# Side-chain choices in a nanobody against a Frankiaceae effector-associated domain

The starting design was a nanobody (VHH) set against an effector-associated domain-containing protein from Frankiaceae.

Target sequence: MNLLSDRELAELARVYYQPFSVSQLLQRAGLDSSRQPVISGAYSSAMYWQAVNNYIGDSRDPDLRGRILNLARSDYPANSVFVRGVADAASGR

Starting nanobody: QVQLQESGGGSVQAGGSLKLSCAASGRTLSTYLMGWFRQAPGQDREFVATIYRSGGTLYADSVKGRFTISRDNAKNTGYLQMNSLKPEDTAVYYCAANEGGWLVSTSRVDYWGQGTQVTVSS

A model of the two together, with the target as the first chain:
């Protein structure tokens, strides 16, 4: 399963809640600005992260979830959700 | 090229339900993101819901829990089931589609329908 879990989505939305921080994280994960959503100030962080996860589900990039979680763990190495998520993504869970 | 035609609009009392349809022709809708936007008088066109190719859905916070987007690829048709309607849902509803990875703003829409009026009276 290559989708972010509900727990991973909630924690990403809590930690990366500003449009710029989400955009920079996605760019670091290899999703250049032309392939990212147009951010509206009317959208909640949770809504934006759900859009990202739907994109993951549509894409043929099986590693995107893992790259996002690895970068998030690198930014926040003590965050147990990201640490667990990296392990889960690596094992196909 | 895809052409989109909405149907199912009309007038209902608050608390009522309507189901909108968006029939696509010209090309199969299955390779597109498909969604709904709406425009109330004096307002900009706003995002309502999107359904992704793999079936994931996204809703504006104002409609989440009341509206359900779906599609039937065999019929090349998308749907918006609208329950618990409120007067503030009154708007022209537009079907929208694109071939990209995101359909949450008007700037990403490749194809628009002509719109169908939904009026919710108190």
């Amino acid at each position: 399963m290559n989708l972010l879990s509900d727990r991973e989505l909630a924690e990403l939305a809590r930690v990366y809640y500003q449009p710029f921080s989400v955009s920079q994280l996605l760019q670091r994960a290899g999703l250049d600005s032309s392939r990212q959503p147009v951010i509206s100030g009317a959208y909640s962080s949770a809504m934006y992260w759900q859009a990202v996860n739907n994109y993951i589900g549509d894409s043929r990039d099986p590693d995107l979830r893992g790259r996002i979680l690895n970068l998030a763990r690198s930014d926040y190495p003590a965050n147990s959700v990201f640490v667990r998520g990296v392990a889960d993504a690596a094992s196909g869970r | 090229q895809v052409q989109l035609q909405e149907s199912g609009g009309g007038s209902v009392q608050a608390g009522g339900s309507l189901k909108l349809s968006c029939a696509a022709s010209g090309r199969t809708l299955s390779t597109y993101l498909m969604g709904w936007f709406r425009q109330a008088p004096g307002q900009d066109r706003e995002f309502v819901a999107t359904i992704y190719r793999s079936g994931g859905t996204l809703y504006a916070d104002s409609v989440k829990g009341r509206f359900t987007i779906s599609r039937d690829n065999a019929k090349n048709t998308g749907y918006l089931q609208m329950n618990s309607l409120k007067p503030e849902d009154t708007a022209v509803y537009y079907c929208a589609a694109n071939e990209g990875g995101w359909l949450v703003s008007t700037s990403r829409v490749d194809y628009w329908g002509q719109g169908t009026q939904v009026t919710v009276s108190s």

Every structure and binding outcome here came from computation rather than experiment. Numbering runs sequentially along each chain, not by an antibody scheme.

The nanobody's CDR2 lay along a target helix. Its Y52, R53, S54 and T57 gathered around target N54 and D58, while its L58 rested on target M47, Q50 and A51. In CDR3, W102 reached between that helix and target R35 to P37, while V104 and R108 met the target loop at Y43, Q36 and V38. Framework F47 leaned on target Y43 and M47.

Each candidate was compared with the parent sequence, meaning the best design up to that point. All substitutions were in the nanobody.

## T57Y

This CDR2 candidate was expected to be a much weaker binder. Both threonine and tyrosine hydrogen-bonded to target N54 through their backbone, so the contacts did not explain the drop. The small, branched threonine may have supported the loop's shape better.

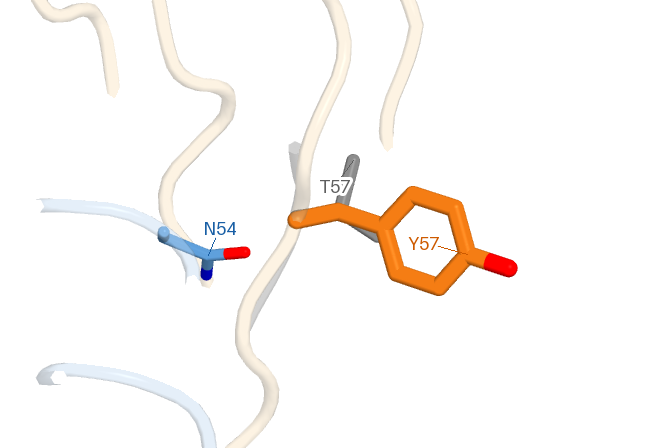
T57Y beside target N54, with the old side chain gray, the new one orange and target residues blue. Each close-up shows one of several predicted models, with close polar atoms joined by dashes; a bond that most other predictions lack is treated as absent in the text.

## L58F

Phenylalanine at this CDR2 position came out far behind in the prediction. Leucine had nestled against target M47, Q50 and A51, whereas the candidate could not be placed reliably. A rigid ring may have fitted that patch poorly despite being hydrophobic.

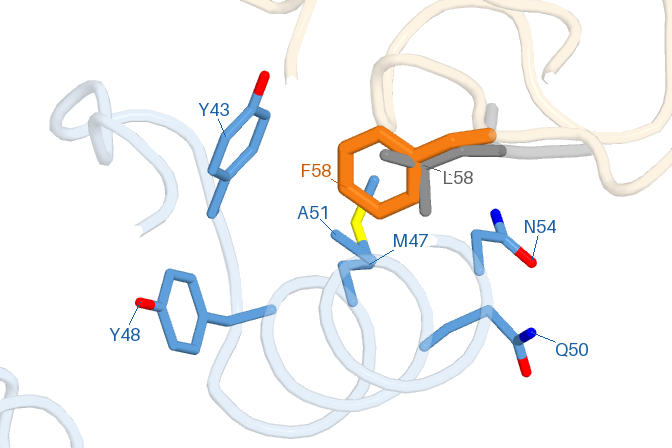
L58F among target Y43, M47, Q50, A51 and N54.

## L58E

Glutamate was predicted to be severely damaging, and left the binding arrangement uncertain. It brought a charge to where leucine had covered target M47 and A51, side chains that would offer little compensation for a carboxylate's lost water.

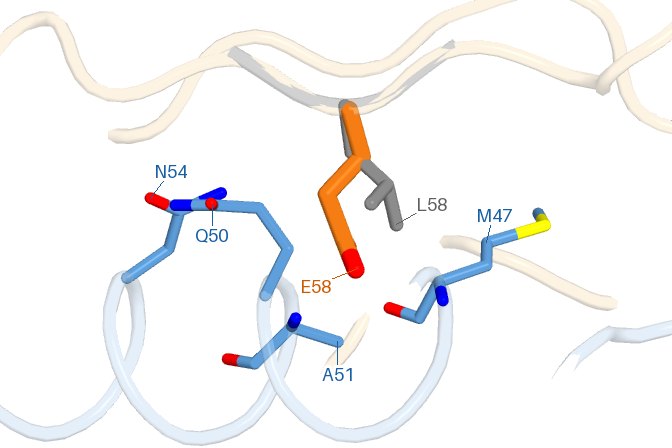
L58E laid onto the parent's pose, with target M47, Q50, A51 and N54.

## Y59F

Removing this CDR2 hydroxyl was predicted to be tolerated, with essentially no change. Either ring only grazed target M47, which suggested the hydroxyl added little to the interface. The parent sequence was retained.

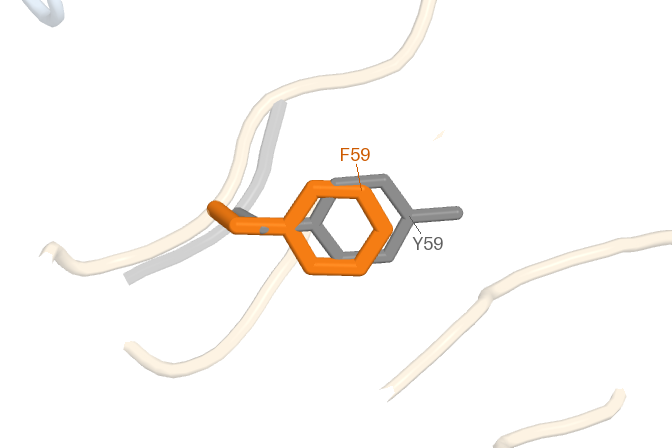
Y59F, with no target residue close enough to be drawn.

## Y59W

With tryptophan here, the candidate was expected to be a weaker binder. Contact with target M47 stayed marginal and offered no explanation. Since phenylalanine had been tolerated, the extra bulk seemed a likelier cause than the missing hydroxyl.

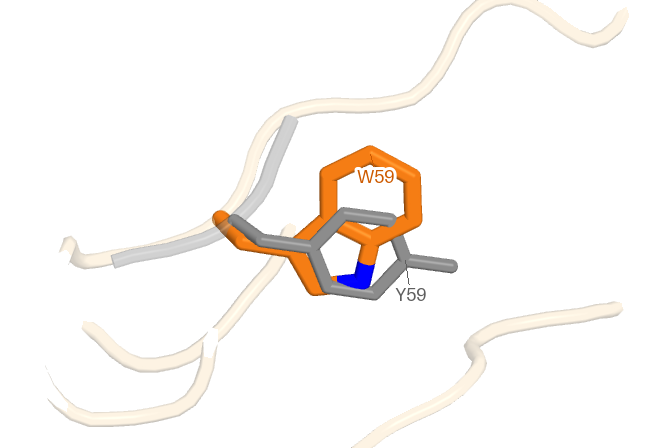
Y59W, with no target residue near enough to show.

## R53K

This CDR2 substitution was predicted to be advantageous. Lysine still lay against target D58 and kept the backbone hydrogen bond to it, but arginine's salt bridge was gone. The contacts did not account for the gain, though they suggested that the salt bridge was dispensable. R53K entered the parent sequence.

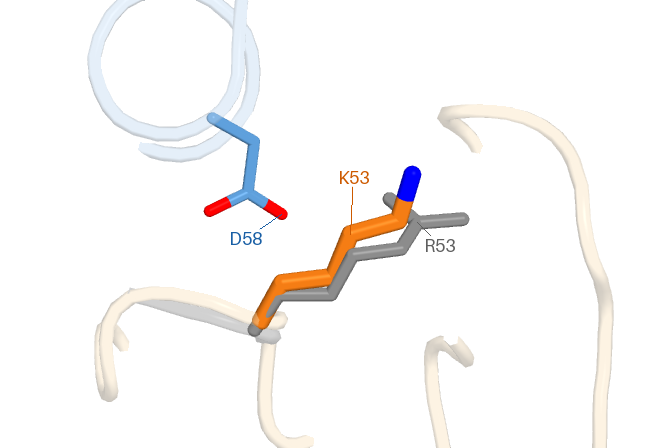
R53K next to target D58.

## L58S

The serine candidate came out far behind the new parent in the prediction and had no dependable placement. A short, polar side chain probably could not cover target M47, Q50 and A51 as leucine had.

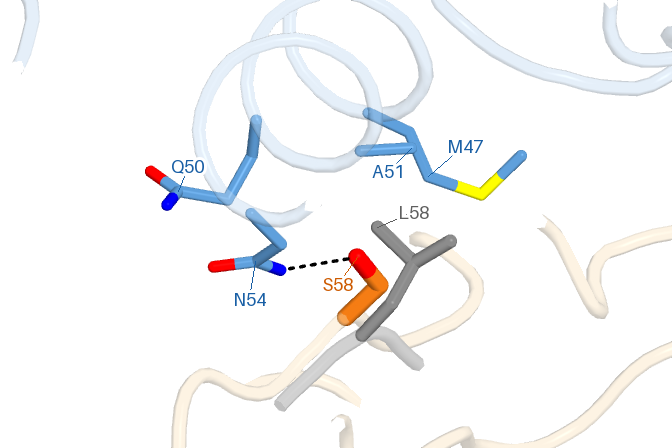
L58S facing target M47, Q50, A51 and N54.

## G100A and S105R

Together, these CDR3 substitutions were predicted to be damaging. Neither glycine nor alanine at 100 made steady target contact. S105 had brushed target V38 and Y43, and arginine settled against V38.

Elsewhere, nanobody F47 lost target Y43, and hydrogen bonds vanished from nanobody D61 to target S44 and from nanobody R108 to the target Q36 backbone. Those losses may have outweighed the closer contact, but neither substitution could be blamed individually.

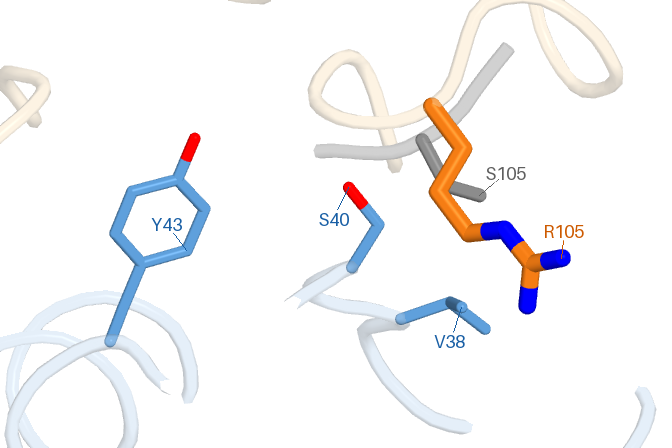
S105R with target V38, S40 and Y43.

## L33P

Proline in CDR1 gave what was expected to be a weaker binder. Like leucine, it scarcely reached target D58, and nanobody W102 even gained contact with target L31. The contacts left the loss unexplained, although proline restricts the backbone and removes an amide hydrogen, which might have disturbed the nanobody itself.

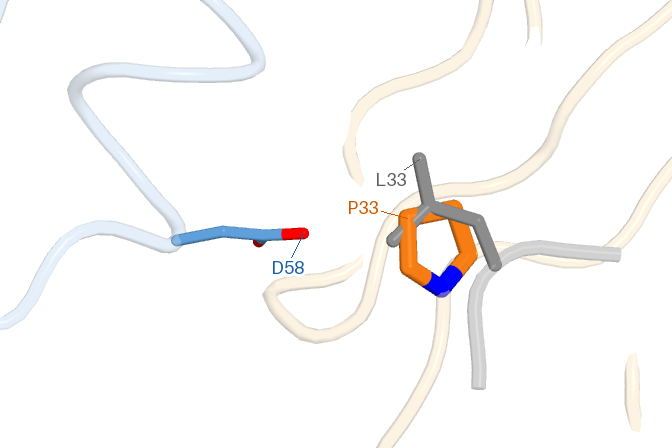
L33P near target D58.

## L58W

Tryptophan was predicted to be highly damaging, and no trustworthy complex emerged. Leucine's fit against target M47, Q50 and A51 had now been matched by neither aromatic, charged nor small replacements, suggesting that both shape and hydrophobicity mattered.

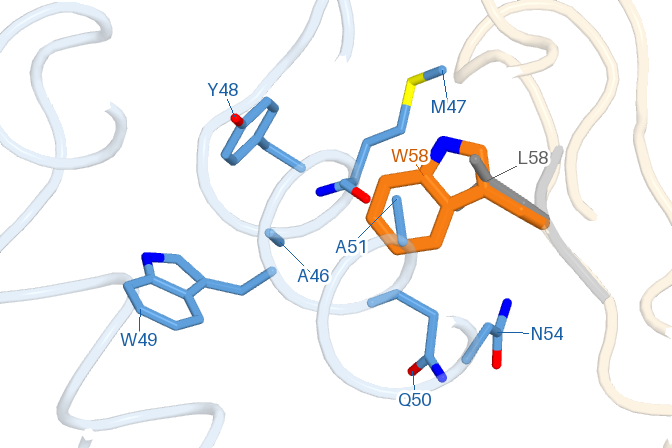
L58W laid onto the parent's pose, with target residues including M47, Q50, A51 and N54.

## Y59W with K53 present

On the updated parent, this substitution again came out behind in the prediction. Position 59 still only skimmed target M47, but this time nanobody F47 also lost target Y43. The larger ring may have unsettled its neighbours.

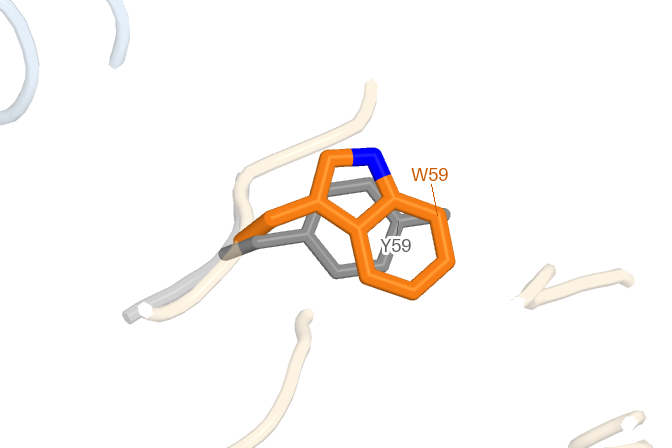
Y59W, again with no target residue close enough to be drawn.

## R108K

Lysine at this CDR3 position was predicted to be tolerated, leaving the candidate about level. Arginine's hydrogen bond to the target Q36 backbone gave way to glancing contacts with target S34, Q36 and V38. That bond apparently mattered little here, at least with the positive charge preserved. The parent kept arginine.

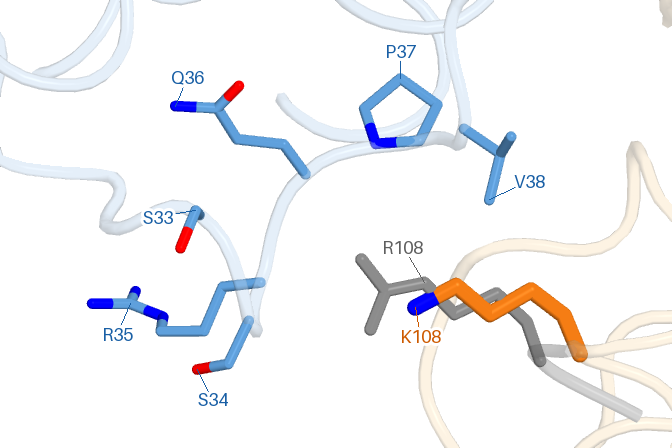
R108K alongside target S33 through V38.

## S54N

This CDR2 candidate was expected to be a weaker binder. Serine had hydrogen-bonded to the target G57 backbone, and to target D58 through both its side chain and backbone. Asparagine kept the backbone bond to D58 but merely rested against G57. The short hydroxyl was probably better placed to bond at this end of the helix.

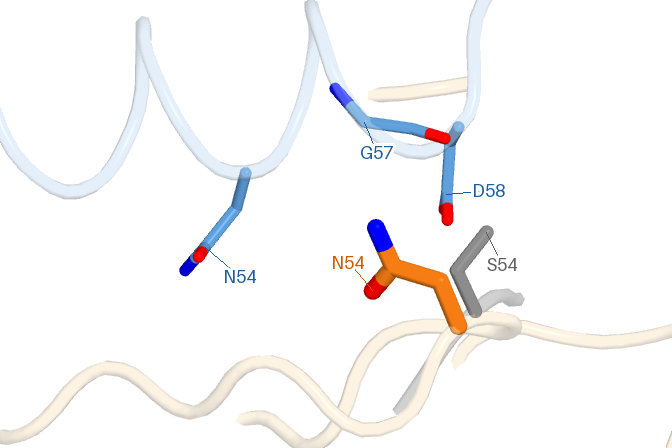
Nanobody S54N with target N54, G57 and D58.

## W102Q and S107Y

This CDR3 pair came out ahead in the prediction. Tryptophan had contacted target R35, Q36, P37, A51, V52 and Y55 and hydrogen-bonded to the R35 backbone. Glutamine gave up V52 and Y55, kept the rest, and added a bond to the A51 backbone. Its amide may have suited the backbone groups lining this site.

S107 had brushed target V38, while tyrosine made no steady contact. Nanobody F47 also lost target Y43. Neither substitution was tested alone, so the credit could not be divided, and both joined the parent sequence.

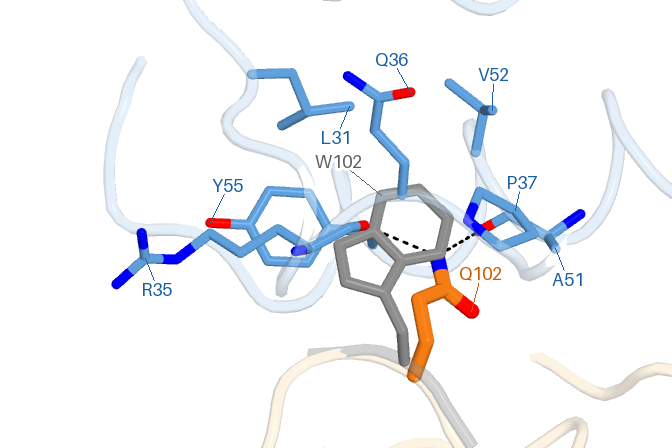
W102Q among target residues including R35, Q36, P37, A51, V52 and Y55.

## G101F

Adding a ring to CDR3 here gave what was expected to be a stronger binder. Glycine had hardly reached target Y55, whereas phenylalanine lay against target S34, R35 and Y55. It plausibly covered exposed surface, including the tyrosine that position 102 no longer touched.

Nearby, nanobody V104 gained target I39 but lost its backbone bond to target Y43, and nanobody S105 lost target V38. G101F was carried forward.

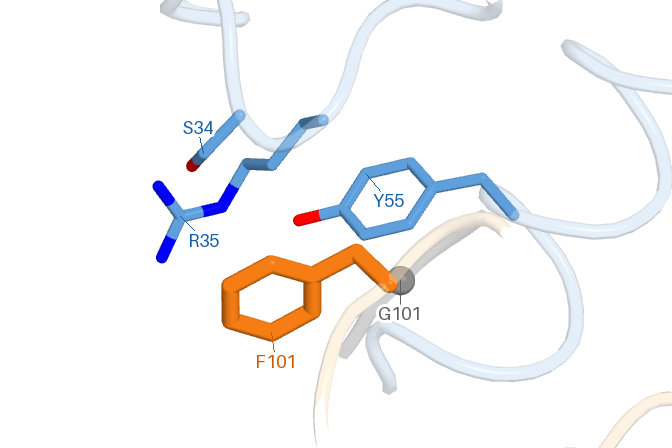
G101F with target S34, R35 and Y55.

## V104I

The prediction put this CDR3 candidate level with its parent. Valine had contacted target P37 and I39, with a backbone-to-backbone hydrogen bond to target S40. Isoleucine contacted target P37 and Y43 and bonded to Y43 through its backbone, while nanobody Q102 gained target Q36. These looked like comparable arrangements for a branched hydrophobic residue, and valine stayed.

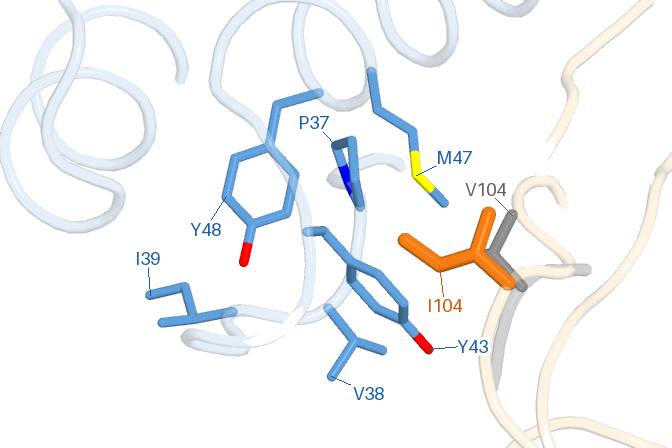
V104I with target residues including P37, I39 and Y43.

## G56W

Replacing this CDR2 glycine was predicted to be very damaging. Glycine had only grazed target N54, and the tryptophan candidate could not be positioned with any certainty. The turn may have needed glycine's flexibility, or lacked room beside the helix.

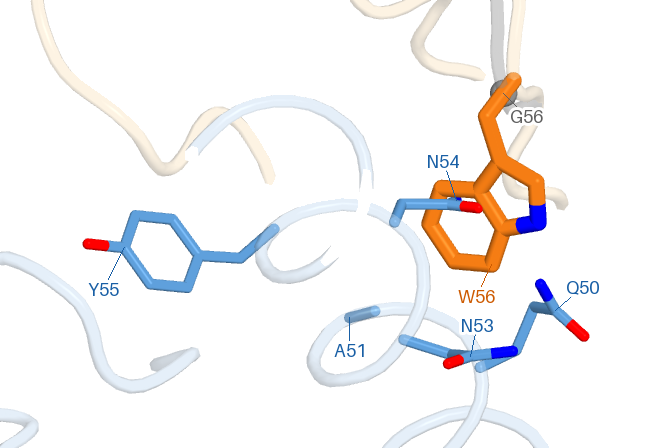
G56W laid onto the parent's pose, with target Q50, A51, N53, N54 and Y55.

## L58Y and R108A

The combination came out far behind in the prediction, without a reliable docking arrangement. It replaced the leucine covering target M47, Q50 and A51, and the arginine that by now touched target S34 and hydrogen-bonded to the backbones of S33, S34 and Q36. Earlier results at 58 made tyrosine a plausible cause, but alanine's effect was not isolated.

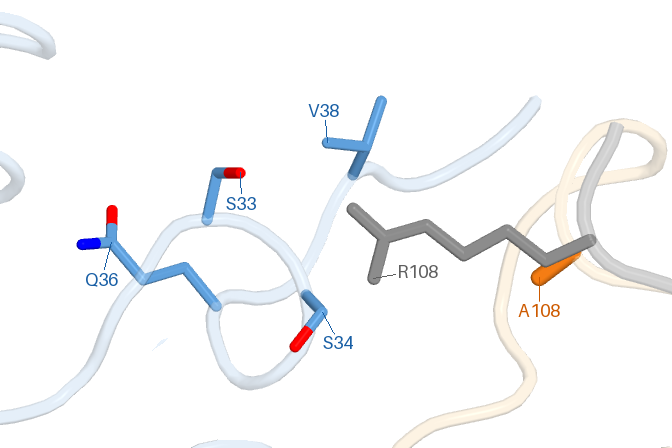
R108A laid onto the parent's pose, with target S33, S34, Q36 and V38.

## Y52D

Aspartate at this CDR2 position was expected to make a far weaker binder, and its placement was unresolved. Tyrosine had lain against target N54 and D58. Losing the ring and bringing a negative charge near target D58 could both have contributed.

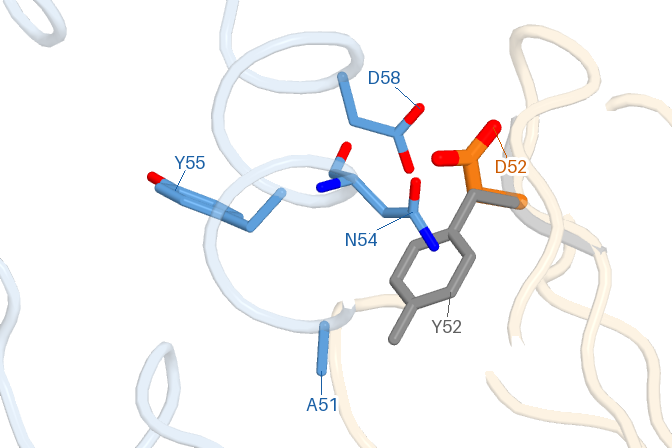
Y52D laid onto the parent's pose, with target A51, N54, Y55 and D58.

## The final design and what the target wants

The best design carried R53K, G101F, W102Q and S107Y. It was predicted to be a much stronger binder than the start, with a confidently modelled interface.

Final nanobody: QVQLQESGGGSVQAGGSLKLSCAASGRTLSTYLMGWFRQAPGQDREFVATIYKSGGTLYADSVKGRFTISRDNAKNTGYLQMNSLKPEDTAVYYCAANEGFQLVSTYRVDYWGQGTQVTVSS

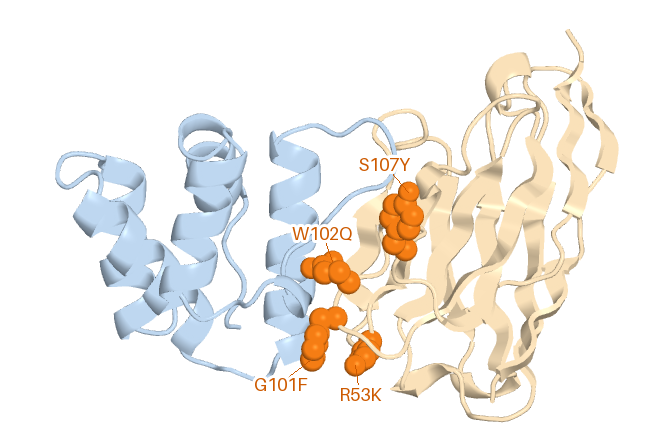
The final complex, with the target pale blue, the nanobody pale orange and the changed side chains as orange spheres.

Along the target helix, the predictions favored leucine at nanobody 58 over target M47, Q50 and A51. Around target N54 and D58, they favored the nanobody's Y52 ring, K53, the short S54 hydroxyl, and compact G56 and T57. Framework F47 and D61 contacted target M47 and S44, respectively, but were never varied.

In CDR3, they favored an aromatic ring at 101 against target S34, R35 and Y55. Glutamine at 102 bonded to the target A51 backbone, though it was favored only together with Y107. Valine or isoleucine suited 104 beside target P37, and nanobody T106 added a backbone bond to target S40. At 108, arginine bonded to the backbones of target S33, S34 and Q36, and lysine had been tolerated in an earlier parent.

Above all, the predictions argued against aromatic, acidic or small polar replacements for nanobody L58, large rings at 56 or 57, and aspartate at 52. Asparagine at 54, tryptophan at 59, proline at 33 and the G100A and S105R pair carried smaller but clear predicted costs.